Designing a minibinder against the lipoprotein LolB

The target is the outer-membrane lipoprotein LolB from Methylomonas: MNQRVWWLVVLGLLAGCTTLSEGPVLEYRLADAGAAQTLDRWYFEGRLSFVDERESVSASVNWRHSNQVDEIELVGPLAQGRVRISVSGDVVAIDDGEARRELRGDVDSMVEEGLGISLPISALRFWVLGASQPESTVTVQPSGFFQLGWLVIFQEMLQVERVALPRKMSVQRDKTRIKLFVDRWDLS

The starting design is a helical minibinder of 90 residues: SRRRFRRFLRKLRRLLQEEEEEAEEEEEEDEEDRENFREIREALEEAEEEELEEALRRLRRVFVEVWLDKEEALERFERLYREFLREEAQ

Computed backbone of the complex, before any changes:
């Protein structure tokens, strides 16, 4: 019996088994994002990085969406610094642990004023689901899309119940890059 | 100072080595992990020759982005980074 043939058979069987034990990694397709776009309640927790020419920061993130209200909590490294952002219609509340401010106006402008960094929250609430923002032009890209001047890329997707949702994604515009890693989705 | 910075780099290289050894012990072949370790290693090598402030900015950018999915490792980096900044402020 040829020893090399036996070895090849053993390796083939092990490789087949291991691909199922690591959980699913799905390729992104914009055409498949419709189910996620219809979710009216979702929650995730994970980590976010923001990088531009001047800053490189990371934070733990919790994002709850329910009934067109978004509640976002950012916690800095080593549990230092906590910011809570609530968005309802054109009202943004920002609580940094020392003061709570309510601002009315353009949501993204209010968030930038309050955080000091440019987070495109009005579009991100769709992009984090793997969906594009409705009624804005979108251009399909490999593993993502281009919208509102941002390149949106999904490096890794997960099957969550009946919906494919991002696990790893990035958005980039000029020298600004935001990355998201999702630890857990909750759709209940 | 350049002396404190070189000590900081040694601590970061040790951190990288510990993460590489842990990944090998788990017997997982992950192309992304190997690419990420290489990117950090290259950044640490380049930091030896860069101007201090530029090196710090680049190192922070690389670690923050590359280890976003490695929470404990990133926290260890942040602790070392803050320790270095505190020492430089004395």
């Amino acid at each position: 019996m040829n020893q090399r043939v036996w070895w090849l058979v053993v390796l083939g069987l092990l490789a087949g088994c291991t691909t199922l034990s690591e959980g699913p990694v799905l390729e992104y397709r914009l055409a498949d994002a419709g189910a996620a776009q219809t979710l009216d309640r979702w929650y995730f927790e994970g980590r976010l990085s923001f990088v531009d020419e001047r800053e490189s920061v990371s934070a733990s993130v919790n994002w709850r969406h329910s009934n067109q209200v978004d509640e976002i909590e950012l916690v800095g490294p080593l549990a230092q610094g906590r910011v809570r952002i609530s968005v309802s219609g054109d009202v943004v509340a920002i609580d940094d642990g020392e003061a709570r401010r309510e601002l009315r106006g353009d949501v993204d402008s209010m968030v930038e004023e309050g955080l000091g960094i440019s987070l495109p929250i009005s579009a991100l609430r769709f992009w984090v689901l793997g969906a594009s923002q409705p009624e804005s032009t979108v251009t399909v890209q490999p593993s993502g899309f281009f919208q509102l001047g941002w390149l949106v890329i999904f490096q890794e997707m997960l099957q969550v119940e009946r919906v494919a949702l991002p696990r790893k994604m990035s958005v980039q515009r000029d020298k600004t890059r935001i990355k998201l890693f999702v630890d857990r989705w909750d759709l209940s | 100072s350049r002396r404190r910075f070189r000590r900081f780099l040694r601590k970061l290289r040790r951190l990288l080595q510990e993460e590489e050894e842990e990944a090998e012990e788990e017997e997982e072949e992950d192309e992304e992990d190997r690419e990420n370790f290489r990117e950090i290693r290259e950044a640490l090598e380049e930091a030896e020759e860069e101007e201090l402030e530029e090196a710090l900015r680049r190192l922070r950018r690389v670690f923050v982005e590359v280890w976003l999915d490695k929470e404990e490792a990133l926290e260890r980096f942040e602790r070392l980074y803050r320790e270095f900044l505190r020492e430089e402020a004395q």

The site lies mainly on the target's strands. It includes Arg47 to Val51, Ser56 to Ser58, and a largely basic patch formed by Lys168 and Arg177 to Phe181, with Pro77, the loop residue Leu78 and Gln80 alongside. The binder presents chiefly helix 3, helix 4 and the loop between them. All structures and binding effects here come from computation, not experiment. Each design makes replacements in the binder and is compared with the baseline, the best design so far.

1. Glu71→Asp/Glu75→Trp/Glu78→Leu is expected to be a much weaker binder. In the baseline, these helix 4 glutamates meet target Arg47, Leu78 and Pro77 respectively, the first through a salt bridge. The design shortens one acid and makes two hydrophobic, but it has no reliable binding pose, so the cause cannot be traced.

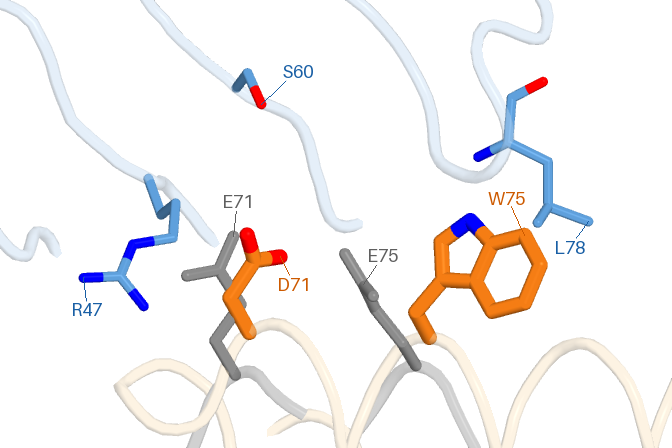
Glu71→Asp/Glu75→Trp near target Arg47, Ser60 and Leu78, with old side chains gray, new ones orange and target residues blue. Only one of the repeated predictions is pictured each time, with dashes for its possible hydrogen bonds; the text goes by what most predictions agree on, which may be fewer bonds.

2. Glu71→Gly is expected to be a stronger binder. The salt bridge to target Arg47 disappears and glycine only grazes that residue, while binder Glu78 gains a hydrogen bond to target Ser58. Removing the side chain may let helix 4 settle more favorably, outweighing the lost charge pair. This design becomes the baseline.

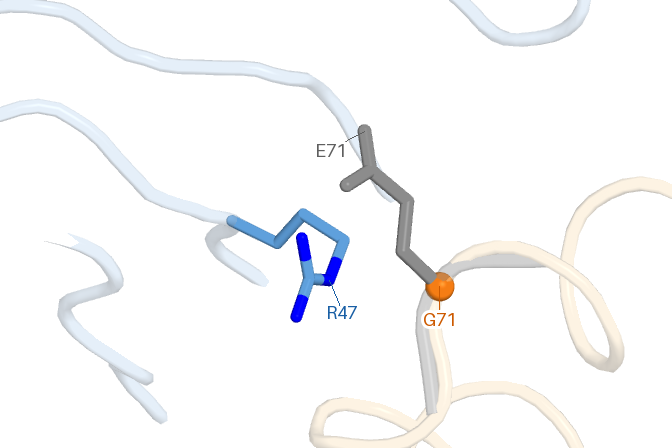
Glu71→Gly beside target Arg47, with the old binder laid onto the new pose.

3. With Val64→Ala, a much weaker binder is expected. The helix 3 valine rests against target Ser58, whereas alanine scarcely reaches Ser58 or Ser49. Packing also fails elsewhere: binder Arg60 loses it with target Ser56, Leu68 with target Ser49, and Arg82 with target Leu78. The valine's two extra methyl groups probably help seat the whole helix.

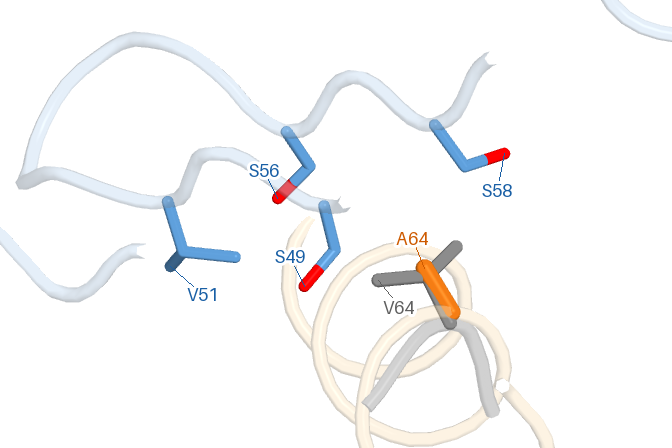
Val64→Ala among target Ser49, Val51, Ser56 and Ser58.

4. Arg57→Ile/Arg61→Ser/Arg82→Ala is expected to bind about as well as the baseline. In helix 3, position 57 stays marginal, while Ser61 keeps the contact with target Val51 and adds a backbone hydrogen bond with target Ser56. In helix 4, Ala82 gives up the arginine's hydrogen bonds to target Pro77 and Gln80, and binder Glu75 no longer leans on target Leu78. Either these contacts matter little or gains offset losses. The baseline stands.

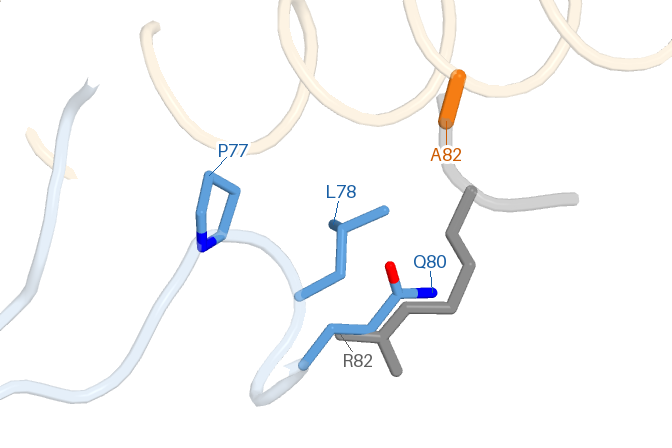
Arg82→Ala near target Pro77, Leu78 and Gln80.

5. Leu52→Glu/Arg60→Lys/Glu78→His is expected to yield a stronger binder. Position 52, in helix 3, has no lasting contact with the target in either form. Lys60 preserves the arginine's packing and hydrogen bond to the backbone of target Ser56. His78 loses the hydrogen bond to target Ser58 but now lies against target Leu78 as well as Pro77. A ring plausibly suits this nonpolar patch, although no replacement is tested alone. All three pass into the new baseline.

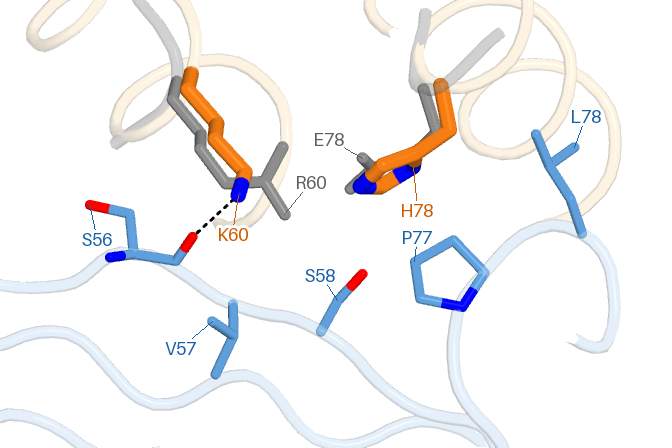
Glu78→His/Arg60→Lys with target Ser56, Val57, Ser58, Pro77 and Leu78.

6. For Lys60→Tyr/Glu65→Asp/Glu75→Ile, the expectation is a much weaker binder. Tyr60 and Ile75 lose the hydrogen bonds to the backbones of target Ser56 and Leu78, respectively. Asp65, in helix 3, forms salt bridges with target Arg177 and Lys179 but abandons the glutamate's contact with target Val51. Binder Leu68 also slips off target Leu48 and Ser49. The added charge pairing apparently cannot make up for the poorer fit.

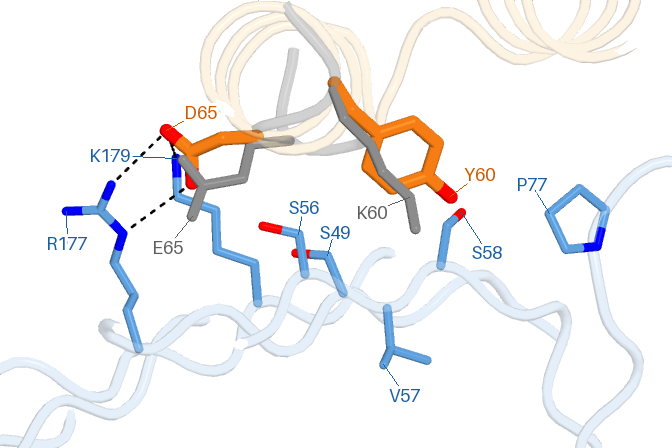
Glu65→Asp/Lys60→Tyr with target Ser49, Ser56 to Ser58, Pro77, Arg177 and Lys179.

7. Glu65→Phe/Leu68→Met/Asp69→Asn is expected to be a far weaker binder. In the baseline, the loop residue Leu68 nestles between target Arg47 to Ser49 and Lys179 to Phe181, and makes a backbone hydrogen bond with Arg47. Binder Glu65 and Asp69 flank it, pairing with target Arg177 and Lys168. The design removes both negative charges and reshapes the leucine, and any of these changes could explain why its placement is uncertain.

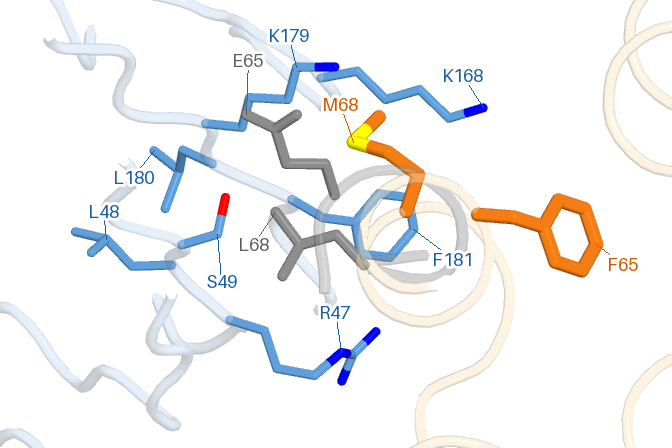
Leu68→Met/Glu65→Phe laid onto the baseline pose, with target Arg47 to Ser49, Lys168 and Lys179 to Phe181.

8. A much weaker binder is also expected from Glu65→Thr/Leu68→Asp/Gly71→Glu. No dependable complex emerges. Threonine cannot keep the salt bridge to target Arg177, aspartate puts a charge where leucine was enclosed, and position 71 regains the glutamate removed earlier. Each is a plausible cost.

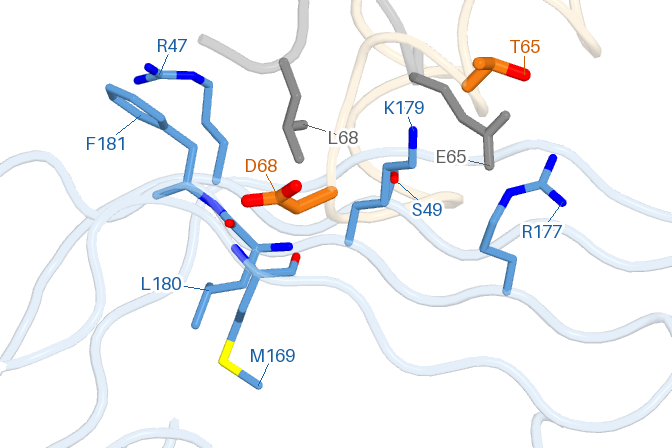
Leu68→Asp/Glu65→Thr laid onto the baseline pose, near target Arg47, Ser49, Met169, Arg177 and Lys179 to Phe181.

9. Glu65→Gln/Gly71→Pro/Arg82→Ala is expected to be a weaker binder. Gln65 still lies against target Val51 and Lys179 but loses the salt bridge to Arg177. Pro71 makes fuller contact with target Arg47 than glycine does, and Ala82 lets go of target Leu78. The lost charge is a likely contributor, though proline may also disturb helix 4.

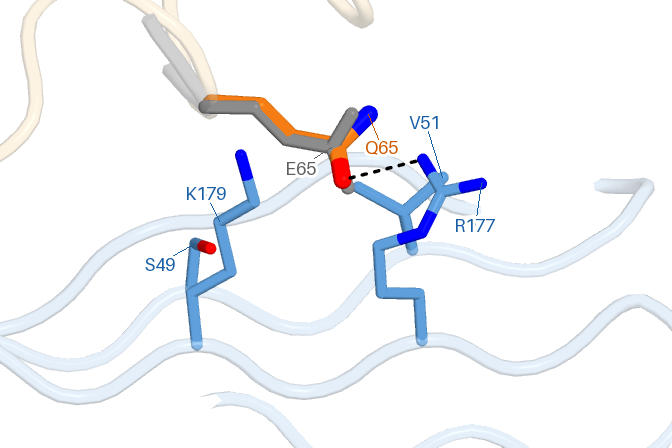
Glu65→Gln near target Ser49, Val51, Arg177 and Lys179.

10. Lys60→Ala/Leu68→Phe/Glu75→Leu gives what is expected to be a much weaker binder. The model cannot place it with confidence. Alanine and leucine lack the polar side chains that could bond to the backbones of target Ser56 and Leu78, and the rigid phenyl ring may be too bulky for the space that binder Leu68 fills.

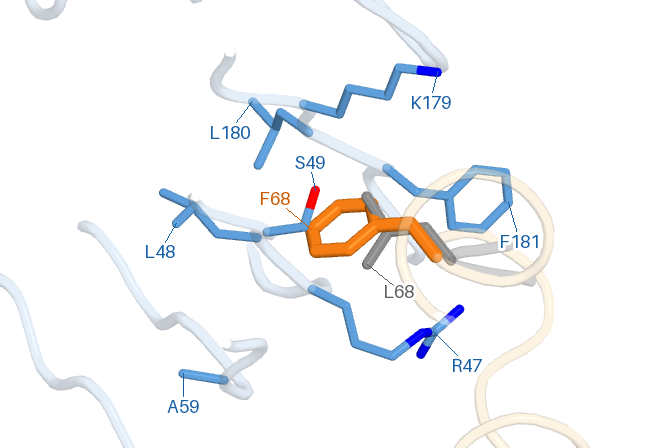
Leu68→Phe laid onto the baseline pose, among target Arg47 to Ser49, Ala59 and Lys179 to Phe181.

11. With Glu32→Lys/Glu65→Asn/Leu68→Glu, the design is expected to be a far weaker binder. Glu32, in helix 2, forms a salt bridge with target Lys168, so the replacement risks repulsion. Asn65 removes another acid, and Glu68 brings charge to the leucine's hydrophobic contacts. With no trustworthy pose, these explanations remain conjecture.

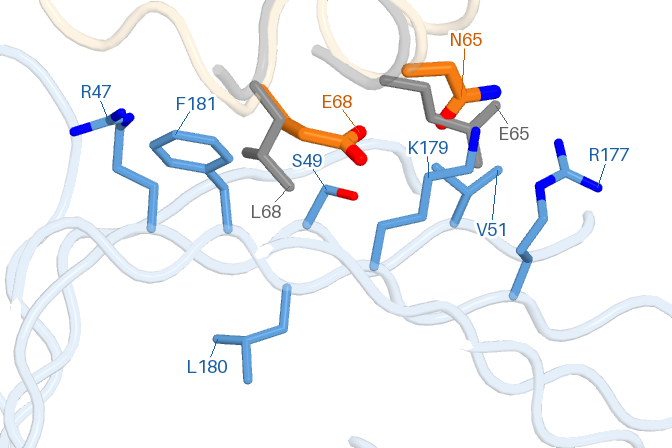
Leu68→Glu/Glu65→Asn laid onto the baseline pose, near target Arg47, Ser49, Val51, Arg177 and Lys179 to Phe181.

12. Glu65→Leu is expected to be a weaker binder. Leucine touches target Val51, Arg177 and Lys179 and has a backbone hydrogen bond with Lys179, yet the salt bridge to Arg177 is gone. This lone replacement suggests that charge matters here. Together with the glutamine and aspartate designs, it points to a need for both glutamate's charge and its reach.

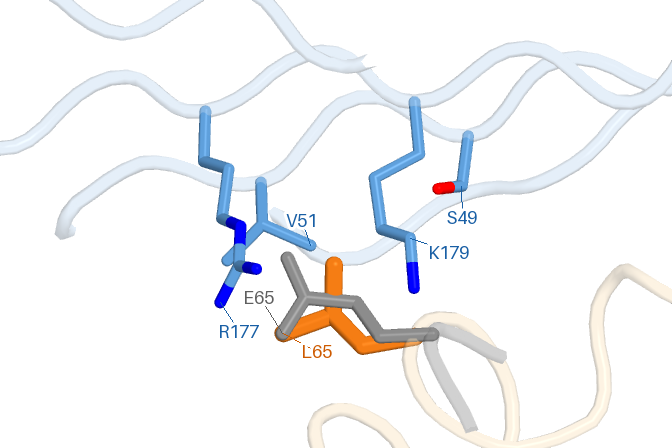
Glu65→Leu near target Ser49, Val51, Arg177 and Lys179.

13. From Lys60→Gln/Val64→Gln/Arg79→Gln, a much weaker binder is expected. Gln60 loses its hydrogen bond and only brushes target Ser56, while Gln79 in helix 4 keeps the contact with target Leu78. Gln64 gains hydrogen bonds to target Ser49, Ser56 and the backbone of Val57. These may not repay the cost of taking a polar amide out of water, but the contacts alone do not explain so large a decline.

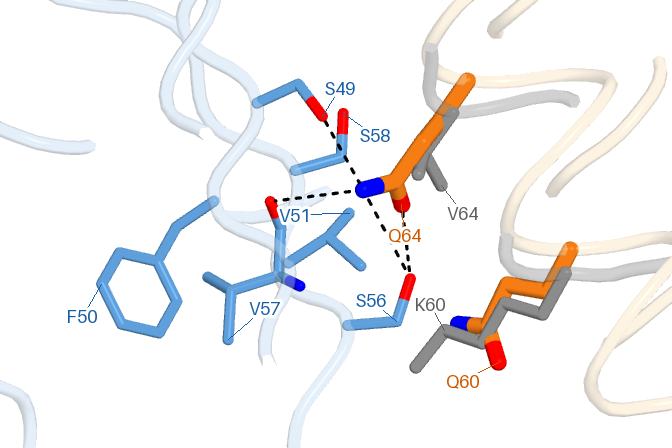
Val64→Gln/Lys60→Gln with target Ser49 to Val51 and Ser56 to Ser58.

14. Val64→Phe is expected to be a much weaker binder. The ring spreads across target Ser56, Val57 and Ser58, but binder Lys60 loses its hydrogen bond to Ser56 and binder Leu68 parts from target Ser49. Binder Arg61 also comes close to the like-charged target Arg177. Since alanine fares poorly too, position 64 appears to set the spacing between helix and strands, with valine the best fit of those tried.

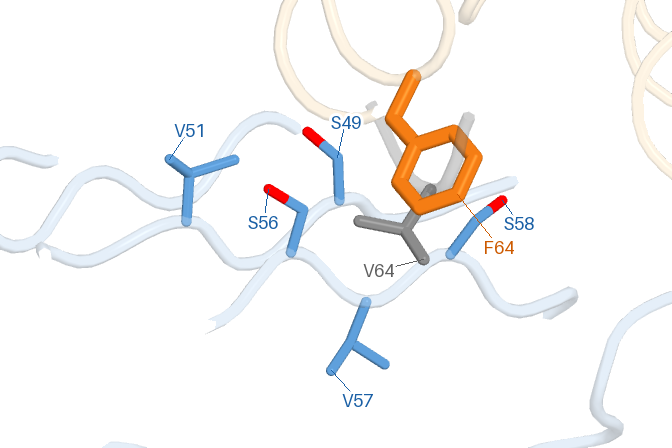
Val64→Phe among target Ser49, Val51 and Ser56 to Ser58.

15. For Lys60→Ser/Leu68→Met/Gly71→Trp, a far weaker binder is expected. Its binding position is unresolved. Serine may be too short to reach target Ser56, methionine lacks leucine's branched shape, and tryptophan may crowd target Arg47. Their separate effects are unknown.

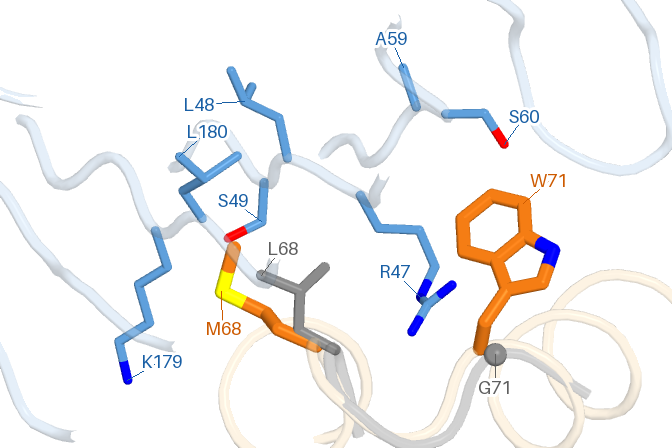
Leu68→Met/Gly71→Trp laid onto the baseline pose, near target Arg47 to Ser49, Ala59, Ser60, Lys179 and Leu180.

The best design overall is design 5, which carries Leu52→Glu/Arg60→Lys/Glu71→Gly/Glu78→His. It has a confidently modelled interface and is expected to be a much stronger binder than the starting design.

Its sequence is: SRRRFRRFLRKLRRLLQEEEEEAEEEEEEDEEDRENFREIREALEEAEEEEEEEALRRLKRVFVEVWLDKGEALERFHRLYREFLREEAQ

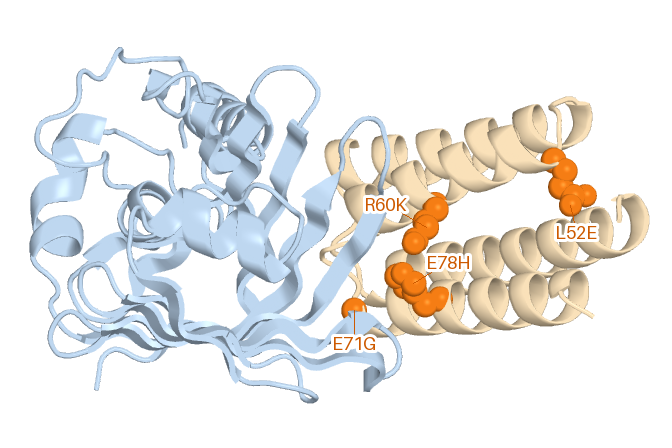
The final complex, with the target pale blue, the binder pale orange and side chains that differ from the start as orange spheres.

Against LolB, the predictions favor a close fit to the strands, supported by acids facing the basic patch. Single replacements give the clearest evidence: a compact valine at binder position 64 against target Ser58, glutamate at 65 to pair with target Arg177, and glycine in preference to glutamate at 71. Leu68 makes the broadest contact, between target Arg47 to Ser49 and Lys179 to Phe181. Every design that replaces it loses a credible pose, although each carries other replacements too.

Around this core, with less direct evidence, the predictions favor binder Glu32 and Asp69 facing target Lys168, a long basic side chain at 60 bonding to the backbone of target Ser56, and Glu75 and His78 against the target's Pro77 and Leu78 patch. They disfavor shrinking or enlarging Val64, removing the charge at 65, and adding local contacts at the expense of the neighboring fit.